Engineer: The target, a polysaccharide lyase beta-sandwich domain-containing protein from Streptobacillus moniliformis, is MKRLDNVAHIIKKDNILAINSWKSDKLYFDGIEINNEISLIRKVNGTNVSLTIADPNHRLSEAKIVLDGYYTSKDLPVINKNNKTIITFKLDKNGMSKTINLIKK

The starting nanobody is QVQLVESGGGLVQPGGSLRLSCAASRSLSSIFRMGWYRQAPGKERESVASHGADGGTRYADSVKGRFTISRDNAKNTVYLQMNSLKPEDTAVYYCTTLAFSGEGLSWGQGTQVTVSS

A model of the two together, with the target as the first chain:
Amino acid sequence: MKRLDNVAHIIKKDNILAINSWKSDKLYFDGIEINNEISLIRKVNGTNVSLTIADPNHRLSEAKIVLDGYYTSKDLPVINKNNKTIITFKLDKNGMSKTINLIKK
Amino acid sequence: QVQLVESGGGLVQPGGSLRLSCAASRSLSSIFRMGWYRQAPGKERESVASHGADGGTRYADSVKGRFTISRDNAKNTVYLQMNSLKPEDTAVYYCTTLAFSGEGLSWGQGTQVTVSS
Repeated sequence: MKRLDNVAHIIKKDNILAINSWKSDKLYFDGIEINNEISLIRKVNGTNVSLTIADPNHRLSEAKIVLDGYYTSKDLPVINKNNKTIITFKLDKNGMSKTINLIKK
Repeated sequence: QVQLVESGGGLVQPGGSLRLSCAASRSLSSIFRMGWYRQAPGKERESVASHGADGGTRYADSVKGRFTISRDNAKNTVYLQMNSLKPEDTAVYYCTTLAFSGEGLSWGQGTQVTVSS
């Protein structure tokens, strides 16, 4: 269990990574870059990876997540460039979470 | 899914206090983030307070210093202590959780808080 002095709370156990970011600029941990104050849960099962993103402050219309390595998704378009995967998606102000399913190449 | 039951709402005069409770159907150890949101008639839902599994807390600027979120793991319950209440705090208050399972946010039914001068 890790805490970064009012910047983020990070729990990694088994196949689950959970991040609660208080930081409005870049936060990087374990191959994930987050540029917003969000909660994120990553679950890994082989090549199948799911990201559940919640905006508990209900302040974002759009979020960006950058992953190390290449992933594909049938849920939304992603950009594979320079050994990274860039995911940009909308968070509905009335919706509070979104799950994105990925396959690691 | 985590089931959530809110209680403790009611009618109170300005300057008064209320304590909201949110009972969860699952151990709080399985819950990564818990929060309180509110929605006034005709307004967008807004985050009020949140509590992370590691004990971290966050508050909306409009309630900071007046509201306190806390948890009792033995009772699987999260509380919102609301002090120095103002008419602007009138809203339906919802408890939310994000479980480590990644099932998305769970919501309670809401509890009405009315601050009437």

Where do they meet?

Analyst: On target strands bearing Ile11, Ala18, Asn20 and Ile41, and loops bearing Trp22, Pro56 and Met96. Numbering is sequential along each chain. All structures and effects of substitutions here are computed, not measured.

Engineer: Take lysine, aspartate and glutamine in place of the binder's Ser50, Leu98 and Leu105. Ser50 grazes the target's Trp22, Leu98 contacts its Ile41, and Leu105 its Ala54, Met96 and Ser97. Is this variant expected to keep, gain or lose binding?

Analyst: It is likely to lose a great deal, and no reliable pose emerges. Polar groups probably suit the leucines' greasy surroundings poorly, though no substitution is isolated.

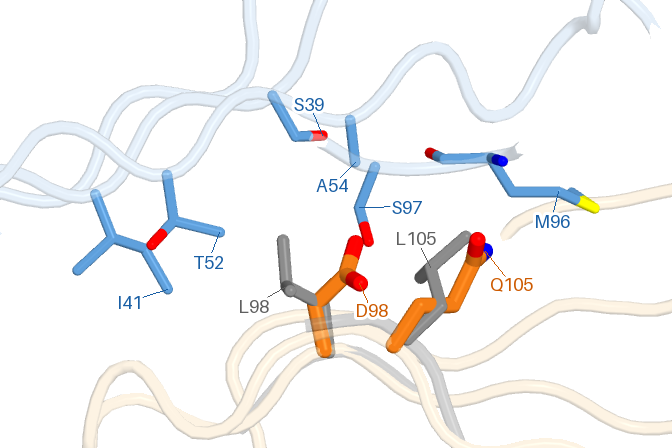
Aspartate and glutamine in place of Leu98 and Leu105, overlaid on the earlier pose near target Ile41 and Met96 (old side chains gray, new orange, target blue). These views use one predicted model apiece and draw its polar contacts as dashes; the description keeps to bonds found in a majority of the models.

Engineer: Arg58 rests against the target's Trp22. Would you expect lysine in its place to help engagement?

Analyst: No, it should hinder it. The pose becomes uncertain, leaving no contacts to explain why.

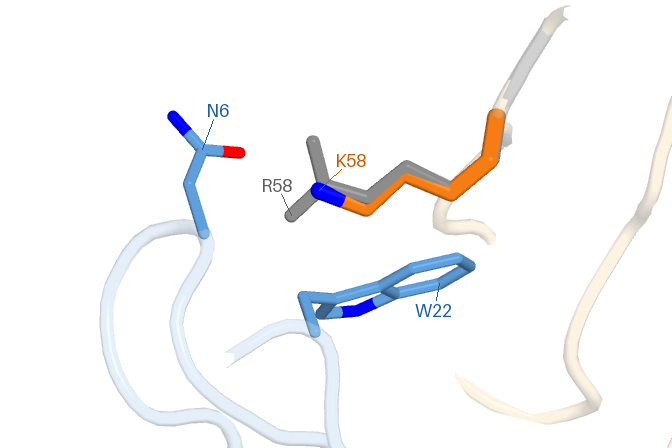
Lysine in place of Arg58, overlaid on the earlier pose near target Asn6 and Trp22.

Engineer: Phe32 nestles among the target's Ile11, Ala18, Ile19, Asn20 and Ile41, while Gly56 brushes its Arg3 and His9. Do valine in place of Phe32 and aspartate in place of Gly56 reduce predicted binding?

Analyst: Yes, sharply, with no dependable pose. Valine may underfill the pocket, but aspartate could also be responsible.

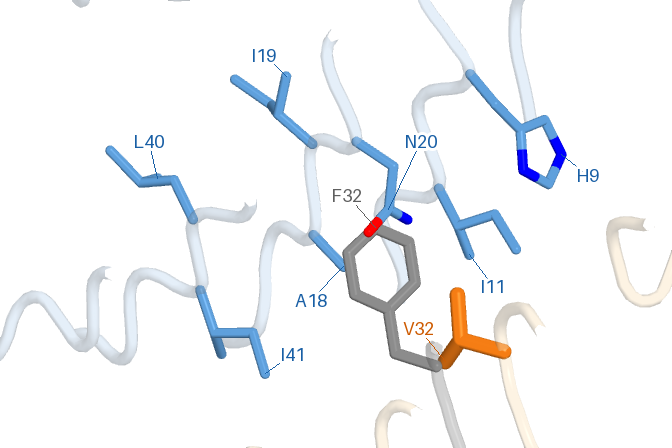
Valine in place of Phe32, with target Ile11, Ala18 and Ile41.

Engineer: Ser101 hydrogen-bonds through its backbone to the target's Lys43. Does leucine in its place sacrifice strength?

Analyst: Yes, predicted strength falls steeply, and the placement is unresolved. Leucine keeps the same backbone atoms, so its bulk may be the problem.

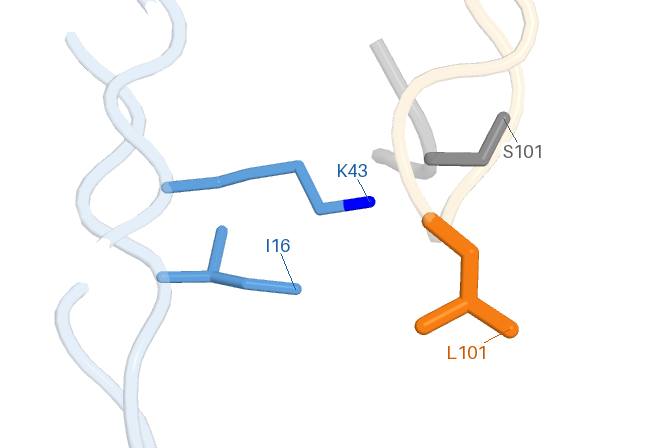
Leucine in place of Ser101, overlaid on the earlier pose near target Ile16 and Lys43.

Engineer: Would I regret ordering tyrosine in place of pocket-filling Phe32, with valine in place of lightly touching Gly56?

Analyst: Probably; predicted binding gets much worse, without a trustworthy pose. Burying a hydroxyl or losing glycine's flexibility could each account for it.

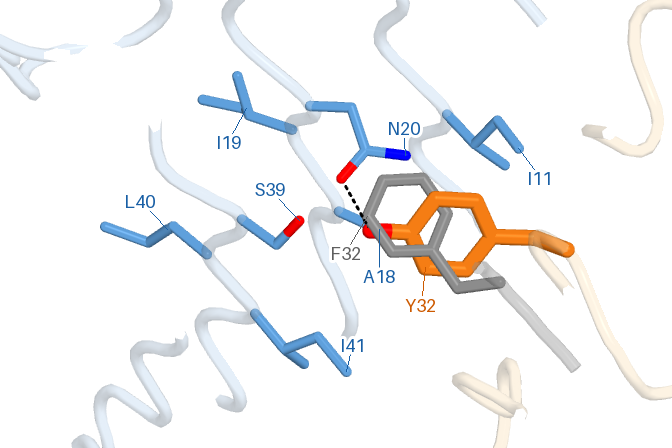
Tyrosine in place of Phe32, with target Ile11, Asn20 and Ile41.

Engineer: Ala99 only skims the target's Ile41. What is expected with leucine in its place?

Analyst: A likely loss of binding, and no settled pose. The contacts offer no explanation, and the starting design remains the incumbent.

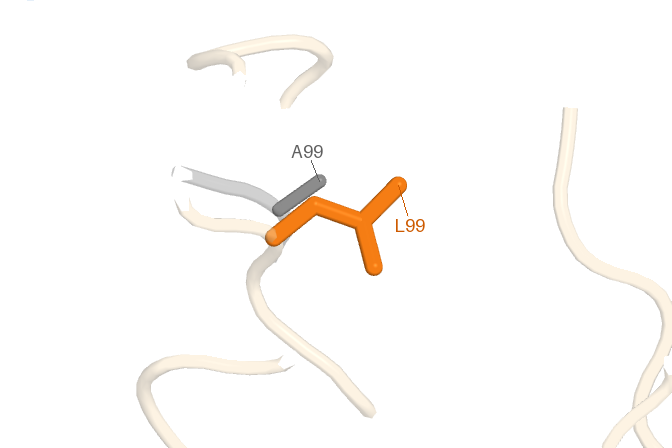
Leucine in place of Ala99, with no target residue close enough to draw.

Engineer: Arg33 hydrogen-bonds to the target's Asn20 and lies against its Pro56, Gly52 has no steady partner, and Arg58 meets its Trp22. Would glutamate, isoleucine and tyrosine in their respective places help?

Analyst: Yes, they should help greatly, and all three enter the new incumbent. Glu33 hydrogen-bonds to the target's Ser39, Ile52 reaches its His9 and Asn20, and Tyr58 stays against its Trp22. Isoleucine plausibly fills vacant space, but the credit cannot be divided.

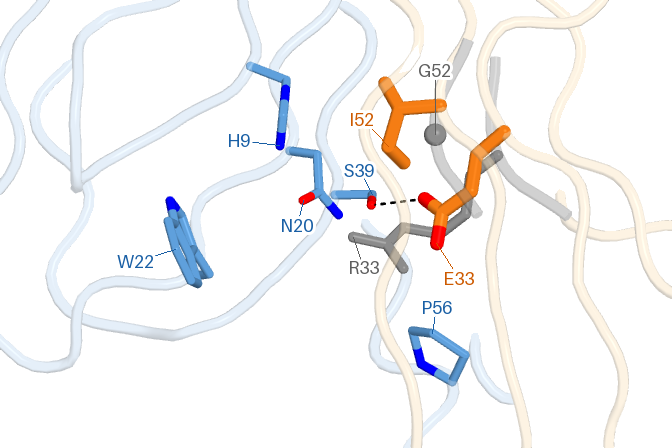
Glutamate and isoleucine in place of Arg33 and Gly52, with target His9, Asn20 and Ser39.

Engineer: Does lysine in place of Tyr58, which leans on the target's Trp22, reduce binding?

Analyst: No, predicted binding increases, so lysine is carried forward. It retains the Trp22 contact and adds a salt bridge to the target's Glu37, the likely benefit. The binder's Glu44 also pairs with the target's Lys93, though Leu105 loses some packing. Since lysine fares poorly in the starting design, its value apparently depends on positions 33 or 52.

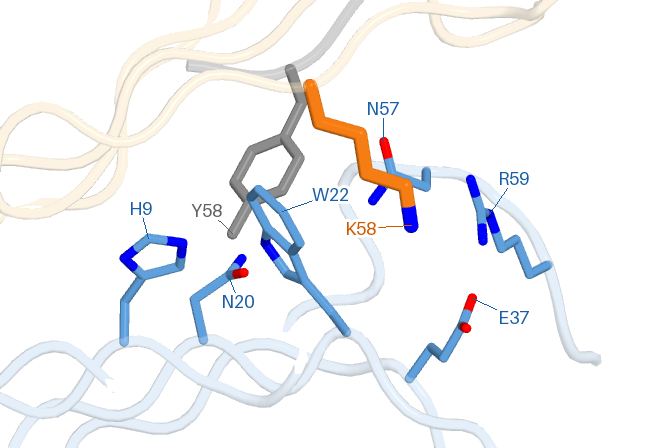
Lysine in place of Tyr58, with target Trp22 and Glu37.

Engineer: Phe32 still occupies the pocket between the target's Ile11 and Ile41. Does tryptophan in its place sacrifice strength?

Analyst: Yes, a large loss is predicted. Tryptophan keeps the old partners, adds the target's His9 and Ile10, and hydrogen-bonds to its Ser39. More contacts need not mean a better fit; the ring may be too large.

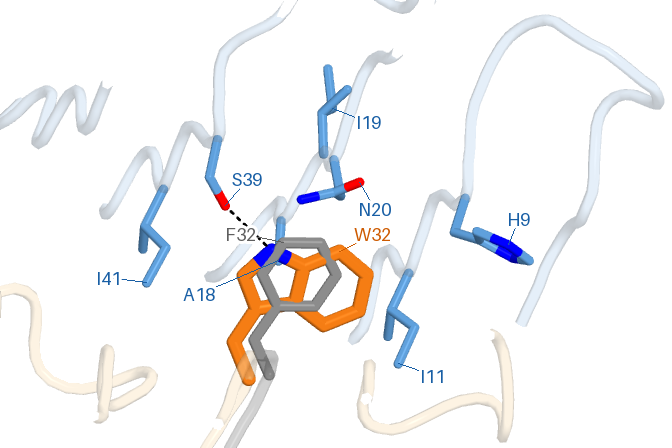
Tryptophan in place of Phe32, with target His9, Ile11, Ser39 and Ile41.

Engineer: Ile52 contacts the target's His9 and Asn20, Ala53 grazes its Met1 and Ile11, and Lys58 engages its Trp22 and Glu37. Would I regret leucine, serine and arginine in their respective places?

Analyst: Probably; modelled binding worsens. Leu52 keeps both partners and Ser53 still brushes the target's Ile11, but Arg58 holds Trp22 without the salt bridge. That loss may matter, although it is not isolated.

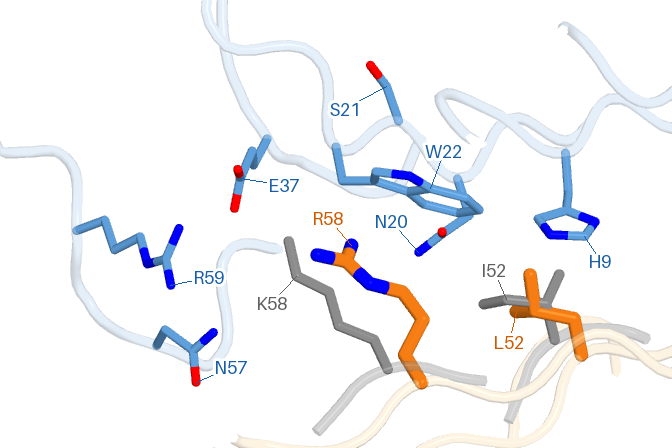
Leucine and arginine in place of Ile52 and Lys58, with target His9, Asn20, Trp22 and Glu37.

Engineer: Met34 makes no lasting target contact. Should valine in its place keep, gain or lose binding?

Analyst: It is likely to keep it about level. Valine has no steady partner either, which may be why, though a few framework contacts fade. The incumbent retains methionine.

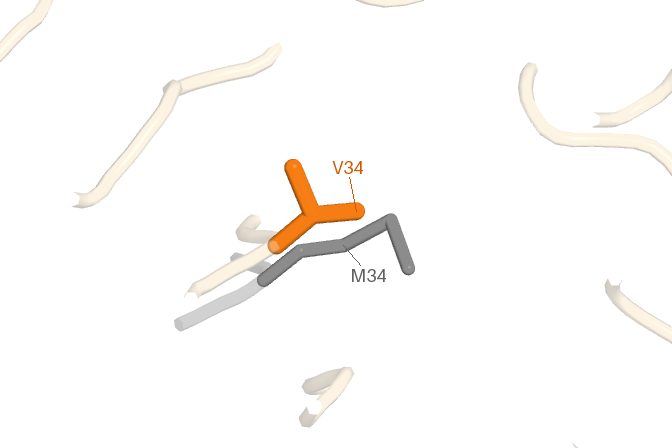
Valine in place of Met34, with no target residue near enough to show.

Engineer: Would valine in place of Lys58, partner to the target's Trp22 and Glu37, help engagement?

Analyst: No, it should hinder it severely. Valine still touches Trp22 but cannot form the salt bridge, suggesting that reach and charge matter in this design.

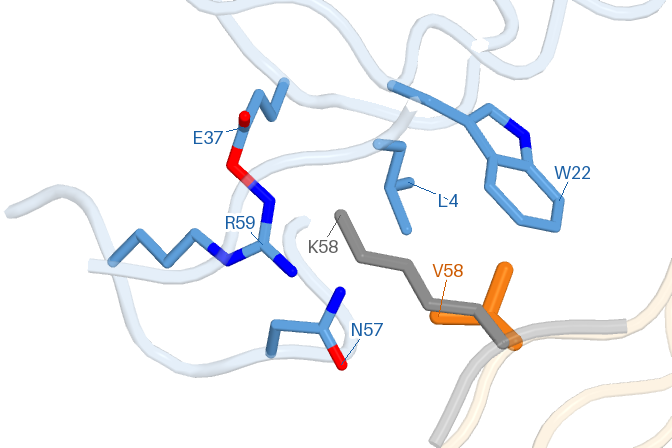
Valine in place of Lys58, with target Trp22 and Glu37.

Engineer: Glu33 now hydrogen-bonds to the target's Asn20 and Ser39, and Thr57 skims its Trp22. Do arginine in place of Glu33 and valine in place of Thr57 reduce binding?

Analyst: No, predicted binding rises, and this variant becomes the incumbent. Arg33 bonds to the target's Asn20 and covers its Pro56, while Val57 only brushes Trp22. Ile52 now reaches Trp22 too, and Leu105 regains the target's Ala54, though the Glu44 salt bridge goes. Better packing may explain the gain, but neither substitution earns sole credit.

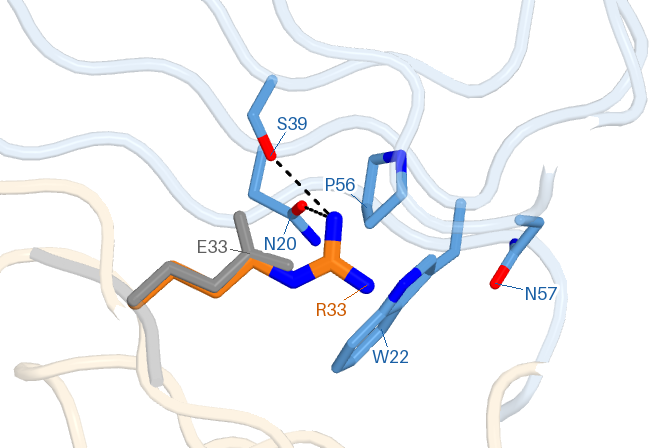
Arginine in place of Glu33, with target Asn20, Ser39 and Pro56.

Engineer: Ser29 grazes the target's Lys13, and Leu98 sits against its Ile41. Do threonine in place of Ser29 and lysine in place of Leu98 sacrifice strength?

Analyst: Yes, heavily in the prediction, with no credible pose. Like aspartate, lysine puts a charge beside a hydrophobic residue, a plausible cause, though neither appears alone.

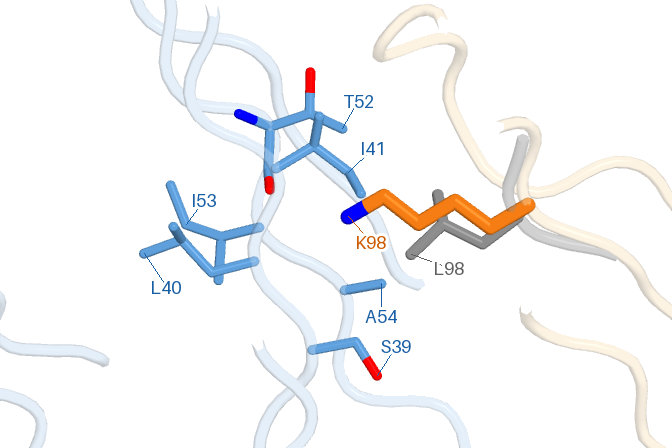
Lysine in place of Leu98, overlaid on the earlier pose near target Ile41 and Ala54.

Engineer: Phe100 lies across the target's Ile11, Lys13 and Ala18. Is asparagine in its place something I'd regret?

Analyst: Probably; predicted binding is far poorer, and the pose is undetermined. A small polar amide presumably cannot cover that nonpolar patch.

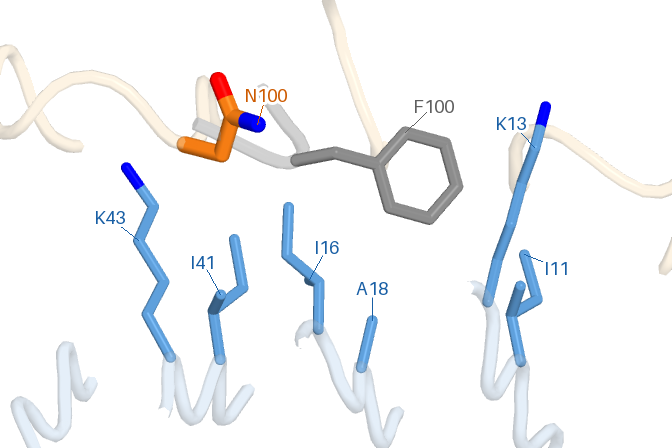
Asparagine in place of Phe100, with target Ile11, Lys13 and Ala18.

Engineer: And what is expected from tryptophan in place of Phe100, on that same patch?

Analyst: It is likely to lose much of its binding. Tryptophan keeps the target's Ile11 and Ala18 but trades Lys13 for Ile16. The binder's Ile52 loses the target's Trp22, and Asp54 its His9, so the larger ring may shift the whole nanobody.

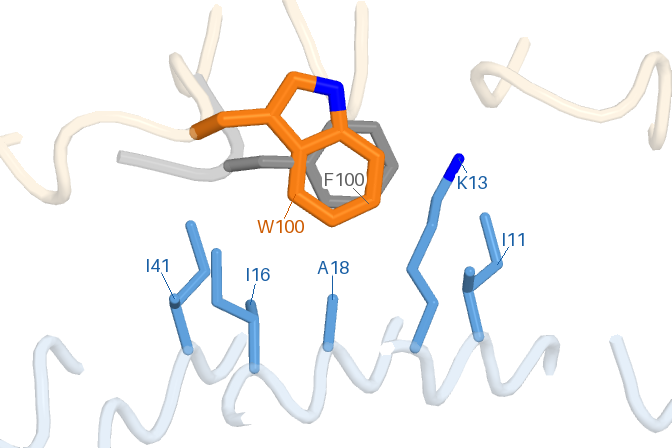
Tryptophan in place of Phe100, with target Ile11, Lys13, Ile16 and Ala18.

Engineer: Which design is best overall?

Analyst: The one with isoleucine, valine and lysine in place of Gly52, Thr57 and Arg58. Its interface is confidently modelled, and it is predicted to bind far better than the start: QVQLVESGGGLVQPGGSLRLSCAASRSLSSIFRMGWYRQAPGKERESVASHIADGGVKYADSVKGRFTISRDNAKNTVYLQMNSLKPEDTAVYYCTTLAFSGEGLSWGQGTQVTVSS

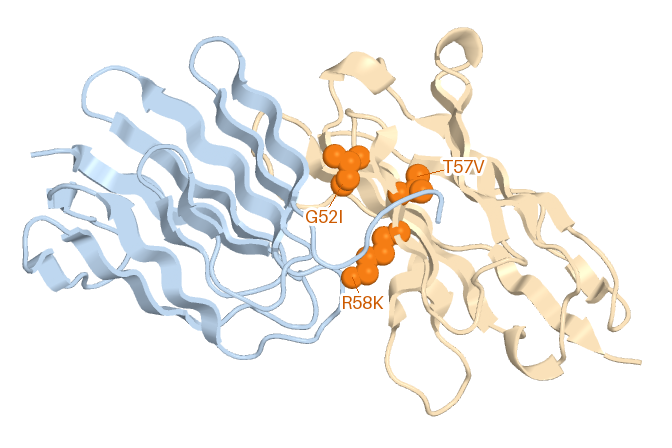
The whole final complex, with target pale blue, binder pale orange and side chains differing from the start as orange spheres.

Engineer: What does this target want from a binder?

Analyst: The predictions favor phenylalanine at binder positions 32 and 100, around the target's Ile11 and Ala18. With Ile52 against the target's His9, Asn20 and Trp22, they favor Lys58 reaching its Glu37. Arg33 suits the target's Asn20 and Pro56, and leucines at 98 and 105 suit its Ile41 and Met96, though these preferences come from combined substitutions. The modelled interface also keeps hydrogen bonds from Asp54, Tyr37 and the CDR3 backbone.

The predictions argue against tryptophan at 32 or 100, asparagine at 100, leucine's bulk at 99 or 101, a short uncharged side chain at 58 and, more tentatively, charge at 98.